Target, a bacterial DUF4160 domain-containing protein: MVTVHRAAGFRFIIYVDDHAPAHIHAVGPGEAKIDISGAAPRLVWAHGLTRADVRRVMAIVVEQQAMLLSRWRDIHG

Starting binder, a nanobody (VHH): QLQLVESGGGLVQAGGSMRLSCAASRNVDIAAAGWHRQAPGKQRELVAKITRSSTYYADSVKGRFTISRDNTKNTVYLQMNSLKVEDTAVYYCAAFDLDELEDYWGQGTQVTVSS

The site spans a helical surface of the target, where Met58, Ala59 and Val62 lie between the charged Arg55 and Glu63, and a loop carrying Ala39, Ala40 and Pro41. Numbering is sequential along each chain, with no antibody scheme, and every substitution is in the binder. All structures and outcomes here come from computer predictions of the interface, not from measurement.

Round 1. In CDR3, Phe96 rests on target Ala40, Pro41 and Val62, and Leu101 on Met58. What happens with tyrosine in place of Phe96 and phenylalanine in place of Leu101?

Result: A large predicted loss, with no reliable placement of the binder. The larger side chains may crowd the interface, but neither can be blamed alone.

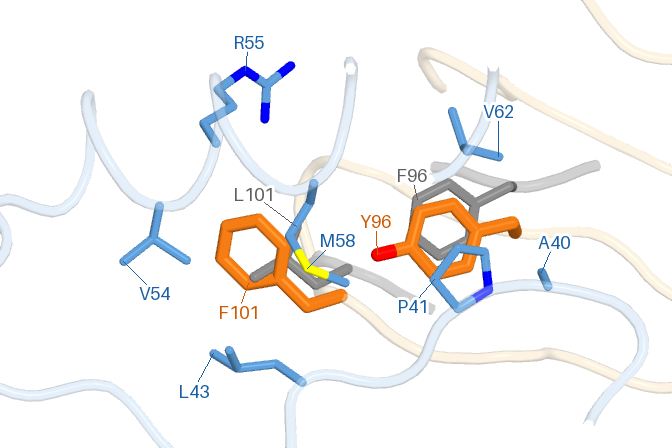
Tyr96 and Phe101 (orange) replace the old side chains (gray) near target Pro41, Met58 and Val62 (blue). The close-ups each come from a single predicted structure, whose polar contacts are dashed; the text follows the consensus of the predictions, so the two can differ.

Round 2. Ser53 in CDR2 hydrogen-bonds to target Glu63. How does lysine in place of Ser53 fare, with methionine in place of the packing residue Phe96?

Result: The pair is predicted to be damaging, and the binding mode becomes uncertain. Losing either the serine's hydroxyl or the flat aromatic ring could be responsible.

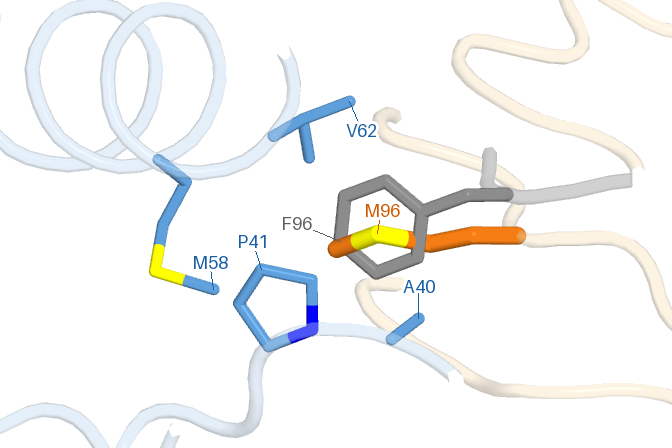
Methionine in place of Phe96, with target Ala40, Pro41, Met58 and Val62.

Round 3. Ala31 and Ala32 in CDR1 only graze target Val62. What follows from isoleucine in place of Ala31 and tryptophan in place of Ala32?

Result: The predicted loss is large, and no convincing complex forms. There is probably too little room for so much bulk.

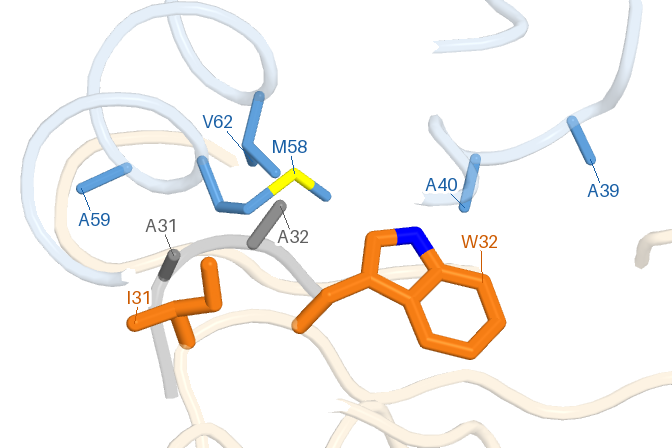
Isoleucine and tryptophan in place of Ala31 and Ala32, with target Ala40, Met58 and Val62.

Round 4. Leu98 in CDR3 lies against target Arg55, Met58 and Ala59. What does glutamine in place of Leu98 do?

Result: This single substitution is predicted to be severely damaging, leaving no dependable pose. Glutamine is similar in size, so its polar amide probably suits this largely nonpolar patch poorly.

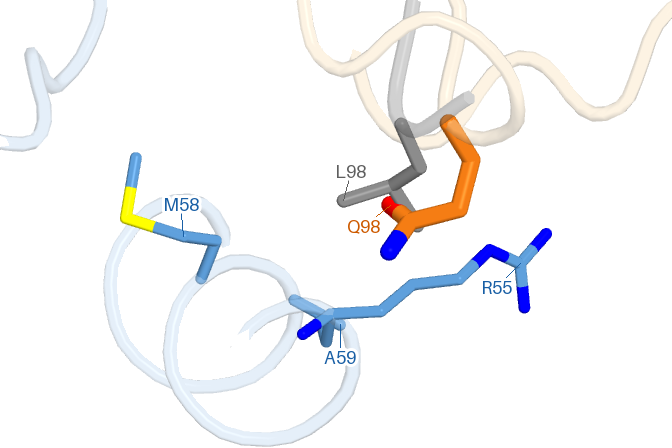
Glutamine in place of Leu98, overlaid on the earlier pose, with target Arg55, Met58 and Ala59.

Round 5. Asp29 in CDR1 forms a salt bridge with target Arg55, while Ser54 in CDR2 brushes Glu63. What about glutamate in place of Asp29 and arginine in place of Ser54?

Result: The pair is predicted to be tolerated without benefit, so the starting design remains the current lead. Glu29 keeps the charge and the salt bridge, Arg54 only skims target Glu63 and Gln64, and Phe96 slips off target Pro41.

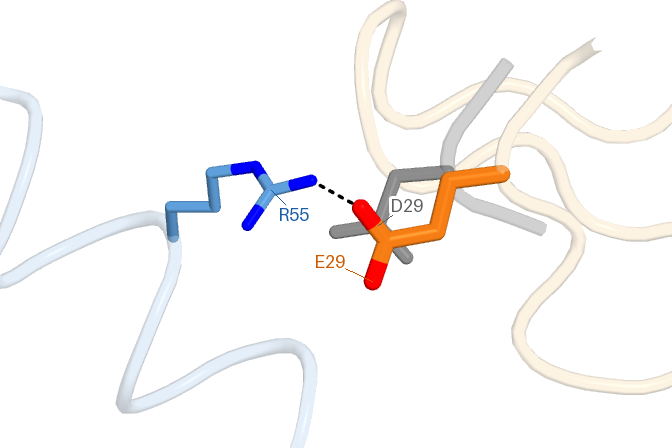
Glutamate in place of Asp29, with target Arg55.

Round 6. Val28 in CDR1 makes no consistent contact, and Lys49 in CDR2 just reaches target Ala39, Val62 and Gln65. How do threonine in place of Val28 and phenylalanine in place of Lys49 compare?

Result: A predicted gain, and both enter the current lead. Thr28 makes no lasting contact, whereas Phe49 packs against target Ala39, Gln65 and Ala66. The binder shifts, bringing its Ala31 and Ala32 onto Val62 and its Leu46 onto Ala39. This broader nonpolar fit plausibly outweighs the loss of some hydrogen bonding to target Glu63 and of Phe96's contact with Ala40.

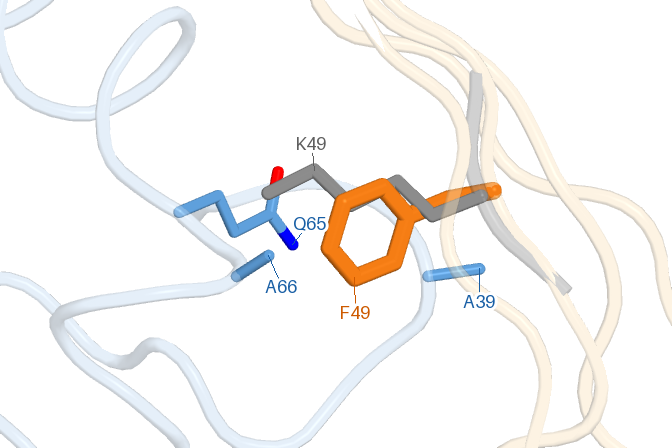
Phenylalanine in place of Lys49, the old binder overlaid on the new pose, with target Ala39, Gln65 and Ala66.

Round 7. Leu98 still covers target Arg55, Met58 and Ala59, and Asp99 makes a backbone hydrogen bond to Arg51. What comes of phenylalanine in place of Leu98 and asparagine in place of Asp99?

Result: A large loss is predicted, without a trustworthy pose. The ring may fit badly, or removing a negative charge near the target's arginines may be costly.

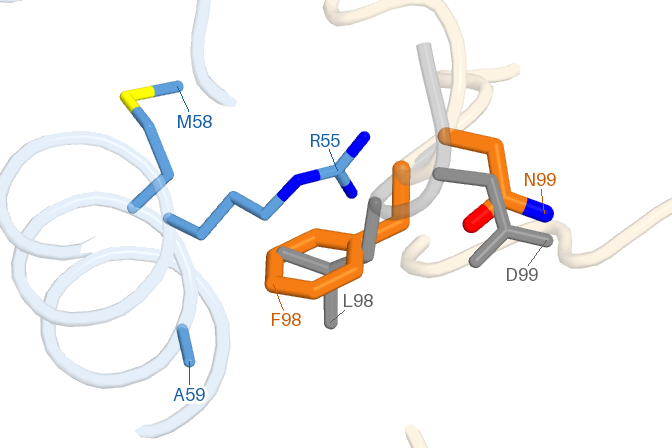
Phenylalanine and asparagine in place of Leu98 and Asp99, with target Arg55, Met58 and Ala59.

Round 8. Tyr56 in CDR2 touches target Ala66 and hydrogen-bonds to Arg73; Leu101 now lies along target Arg51, Val54 and Arg55. What happens with arginine in place of Tyr56 and phenylalanine in place of Leu101?

Result: This is predicted to be highly damaging, and the binder's position is unresolved. Arg56 may repel target Arg73, and Phe101 may be too bulky.

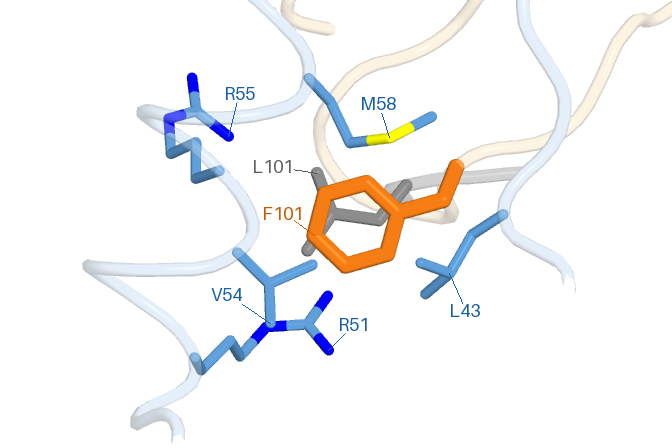
Phenylalanine in place of Leu101, with target Arg51, Val54 and Arg55.

Round 9. Asp103 in CDR3 sits against Arg42, on a target strand. What does serine in place of Asp103 do?

Result: It is predicted to be advantageous and joins the current lead. Ser103 keeps the Arg42 contact and hydrogen-bonds to the backbone of target Pro41, while Phe96 gains packing on Val62. The short hydroxyl side chain seems well placed to reach that backbone.

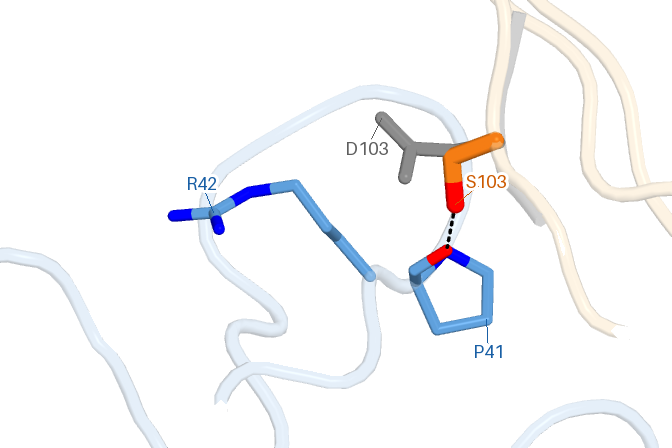
Serine in place of Asp103, with target Pro41 and Arg42.

Round 10. Phe49 covers target Ala39, Gln65 and Ala66, and Arg52 in CDR2 scarcely meets Glu63. What about lysine in place of Phe49 and histidine in place of Arg52?

Result: Little predicted change, and the current lead stands. The pose shifts: Lys49 hydrogen-bonds to target Gln65, and Thr51 and the His52 backbone to Glu63. Some packing on target Ala39 and Val62 gives way to packing on Ala40 and Met58. These contacts apparently compensate for the missing ring.

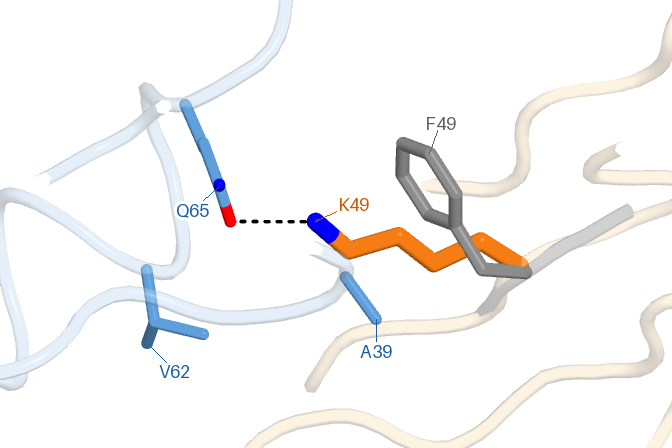
Lysine in place of Phe49, the old binder overlaid on the new pose, with target Ala39, Val62 and Gln65.

Round 11. Ala31 rests on target Val62, and Phe49 spans Ala39, Gln65 and Ala66. How do proline in place of Ala31 and isoleucine in place of Phe49 fare?

Result: They bring a predicted loss. Pro31 holds Val62, but Ile49 misses Ala66, binder Thr51 leaves Val62, and Ser103 loses its hydrogen bond. Isoleucine's shorter reach or proline's rigidity may disturb the fit.

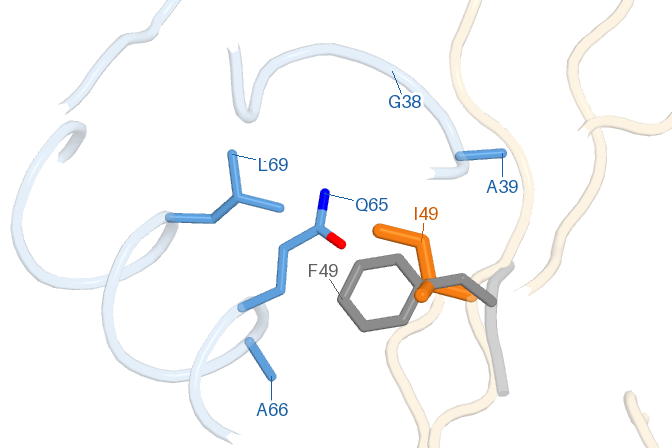
Isoleucine in place of Phe49, with target Ala39, Gln65 and Ala66.

Round 12. In CDR3, Glu100 grazes target Arg51, while Leu101 packs along Arg51, Val54 and Arg55. What if they swap, with leucine in place of Glu100 and glutamate in place of Leu101?

Result: The swap is predicted to be very damaging, and no credible pose emerges. Despite the nearby arginines, position 101 probably needs a nonpolar side chain of leucine's shape.

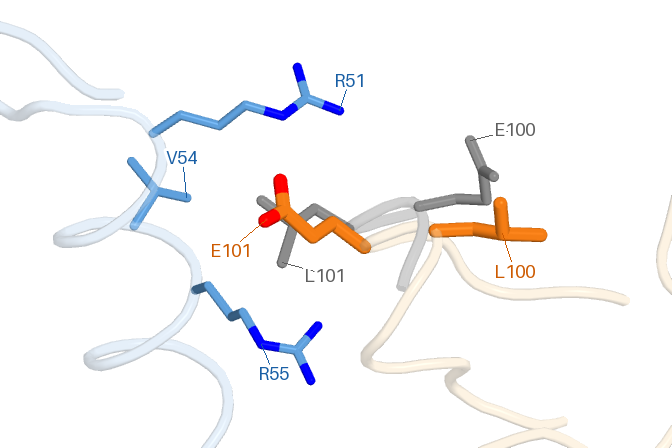
Leucine and glutamate in place of Glu100 and Leu101, with target Arg51, Val54 and Arg55.

Round 13. Ala33 in CDR1 lightly touches target Ala39, and Ser103 bonds to the Pro41 backbone. What follows from leucine in place of Ala33 and alanine in place of Ser103?

Result: A large predicted loss, with the binding mode in doubt. Alanine lacks the bonding hydroxyl, and leucine may crowd the target loop.

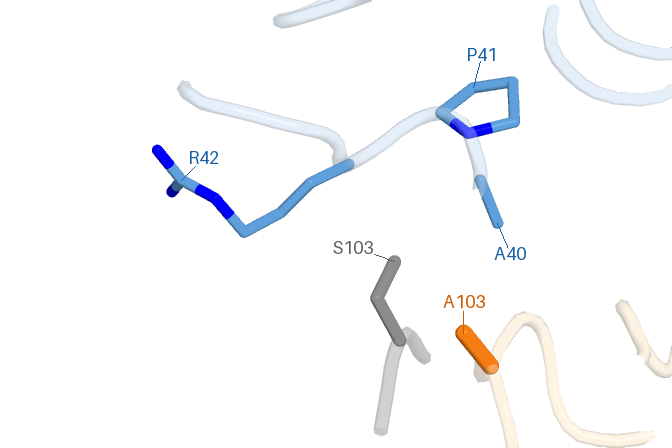
Alanine in place of Ser103, with target Ala40, Pro41 and Arg42.

Round 14. Phe49 contacts target Ala39, Gln65 and Ala66; Leu98 contacts Arg55, Met58 and Ala59. What does tyrosine in place of each do?

Result: The pair is predicted to be strongly damaging. Tyr49 keeps only Gln65. Tyr98 touches Ala59 and makes a backbone hydrogen bond to Arg55 but leaves Met58, and binder Phe96 loses Pro41. The hydroxyl-bearing rings probably sit less snugly.

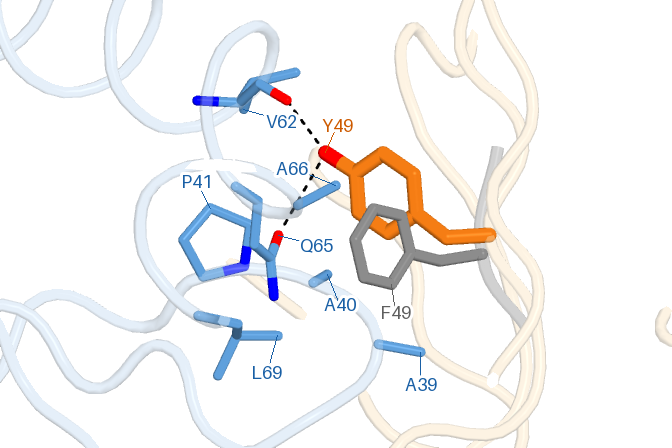
Tyrosine in place of Phe49, with target Ala39, Gln65 and Ala66.

Round 15. Arg52 brushes target Glu63, and Ala94 in CDR3 hardly reaches Ala39 and Ala40. What happens with histidine in place of Arg52 and methionine in place of Ala94?

Result: A gain is predicted, and the current lead takes both. His52 has no stable contact, while Met94 lies across target Gly38, Ala39 and Ala40, and binder Ala32 picks up Ala40. The flexible methionine likely fills a gap beside the loop, though it is not tested alone.

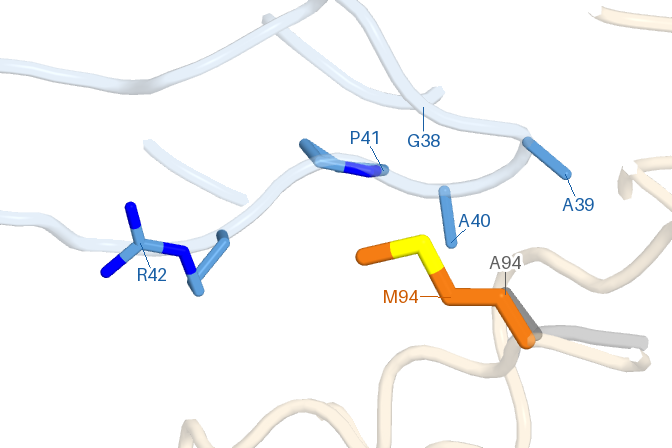
Methionine in place of Ala94, with target Gly38, Ala39 and Ala40.

Round 16. Phe49 bridges target Ala39, Gln65 and Ala66, and Met94 lines the target loop. How do tryptophan in place of Phe49 and valine in place of Met94 compare?

Result: A predicted loss. Trp49 packs on Ala39 and Ala40 and bonds to the Ala39 backbone but leaves the helix, and Val94 falls out of contact. The shifted binder regains polar links to target Arg55 and Glu63, yet these seemingly cannot offset the lost packing, including that of its Ala31 and Ala32.

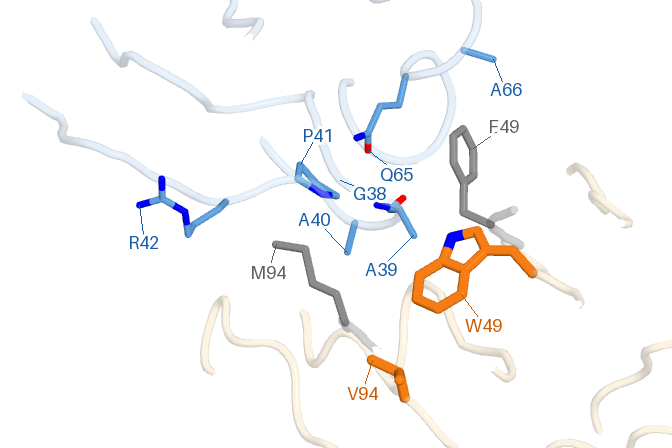
Tryptophan and valine in place of Phe49 and Met94, with target Ala39, Ala40, Gln65 and Ala66.

The best design, from round 15, carries Thr28, Phe49, His52, Met94 and Ser103 and shows a large predicted gain over the start: QLQLVESGGGLVQAGGSMRLSCAASRNTDIAAAGWHRQAPGKQRELVAFITHSSTYYADSVKGRFTISRDNTKNTVYLQMNSLKVEDTAVYYCMAFDLDELESYWGQGTQVTVSS

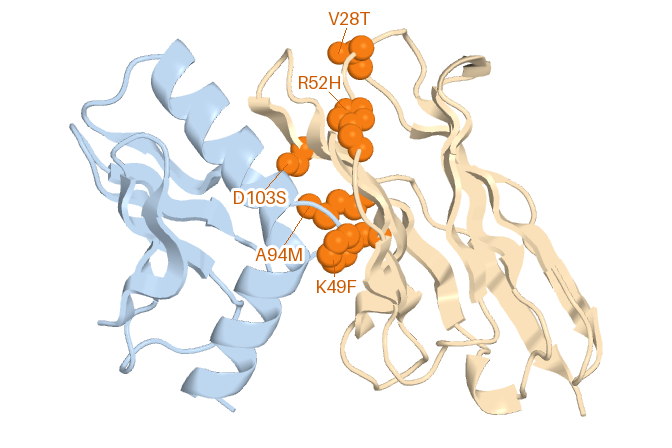
The final complex, with the target pale blue, the binder pale orange and the changed side chains as orange spheres.

Against this target, the predictions favor close nonpolar packing across both helix and loop. On the binder, that means leucines at 98 and 101 along the helix, Phe96 between target Pro41 and Val62, and a long, flexible side chain such as methionine at 94. Phenylalanine suits 49, although lysine paired with His52 does about as well in a shifted pose. Polar contacts complete the interface: Ser103 to the target's Pro41 backbone, Asp99 to its Arg51 and Arg55, and Tyr56 to its Arg73.

The predictions argue most directly against glutamine at 98. With less certainty, because these substitutions come in pairs, they also disfavor bulky side chains at 31 to 33, aromatic rings at 98 or 101, a negative charge at 101, tyrosine or methionine at 96, and isoleucine, tyrosine or tryptophan at 49.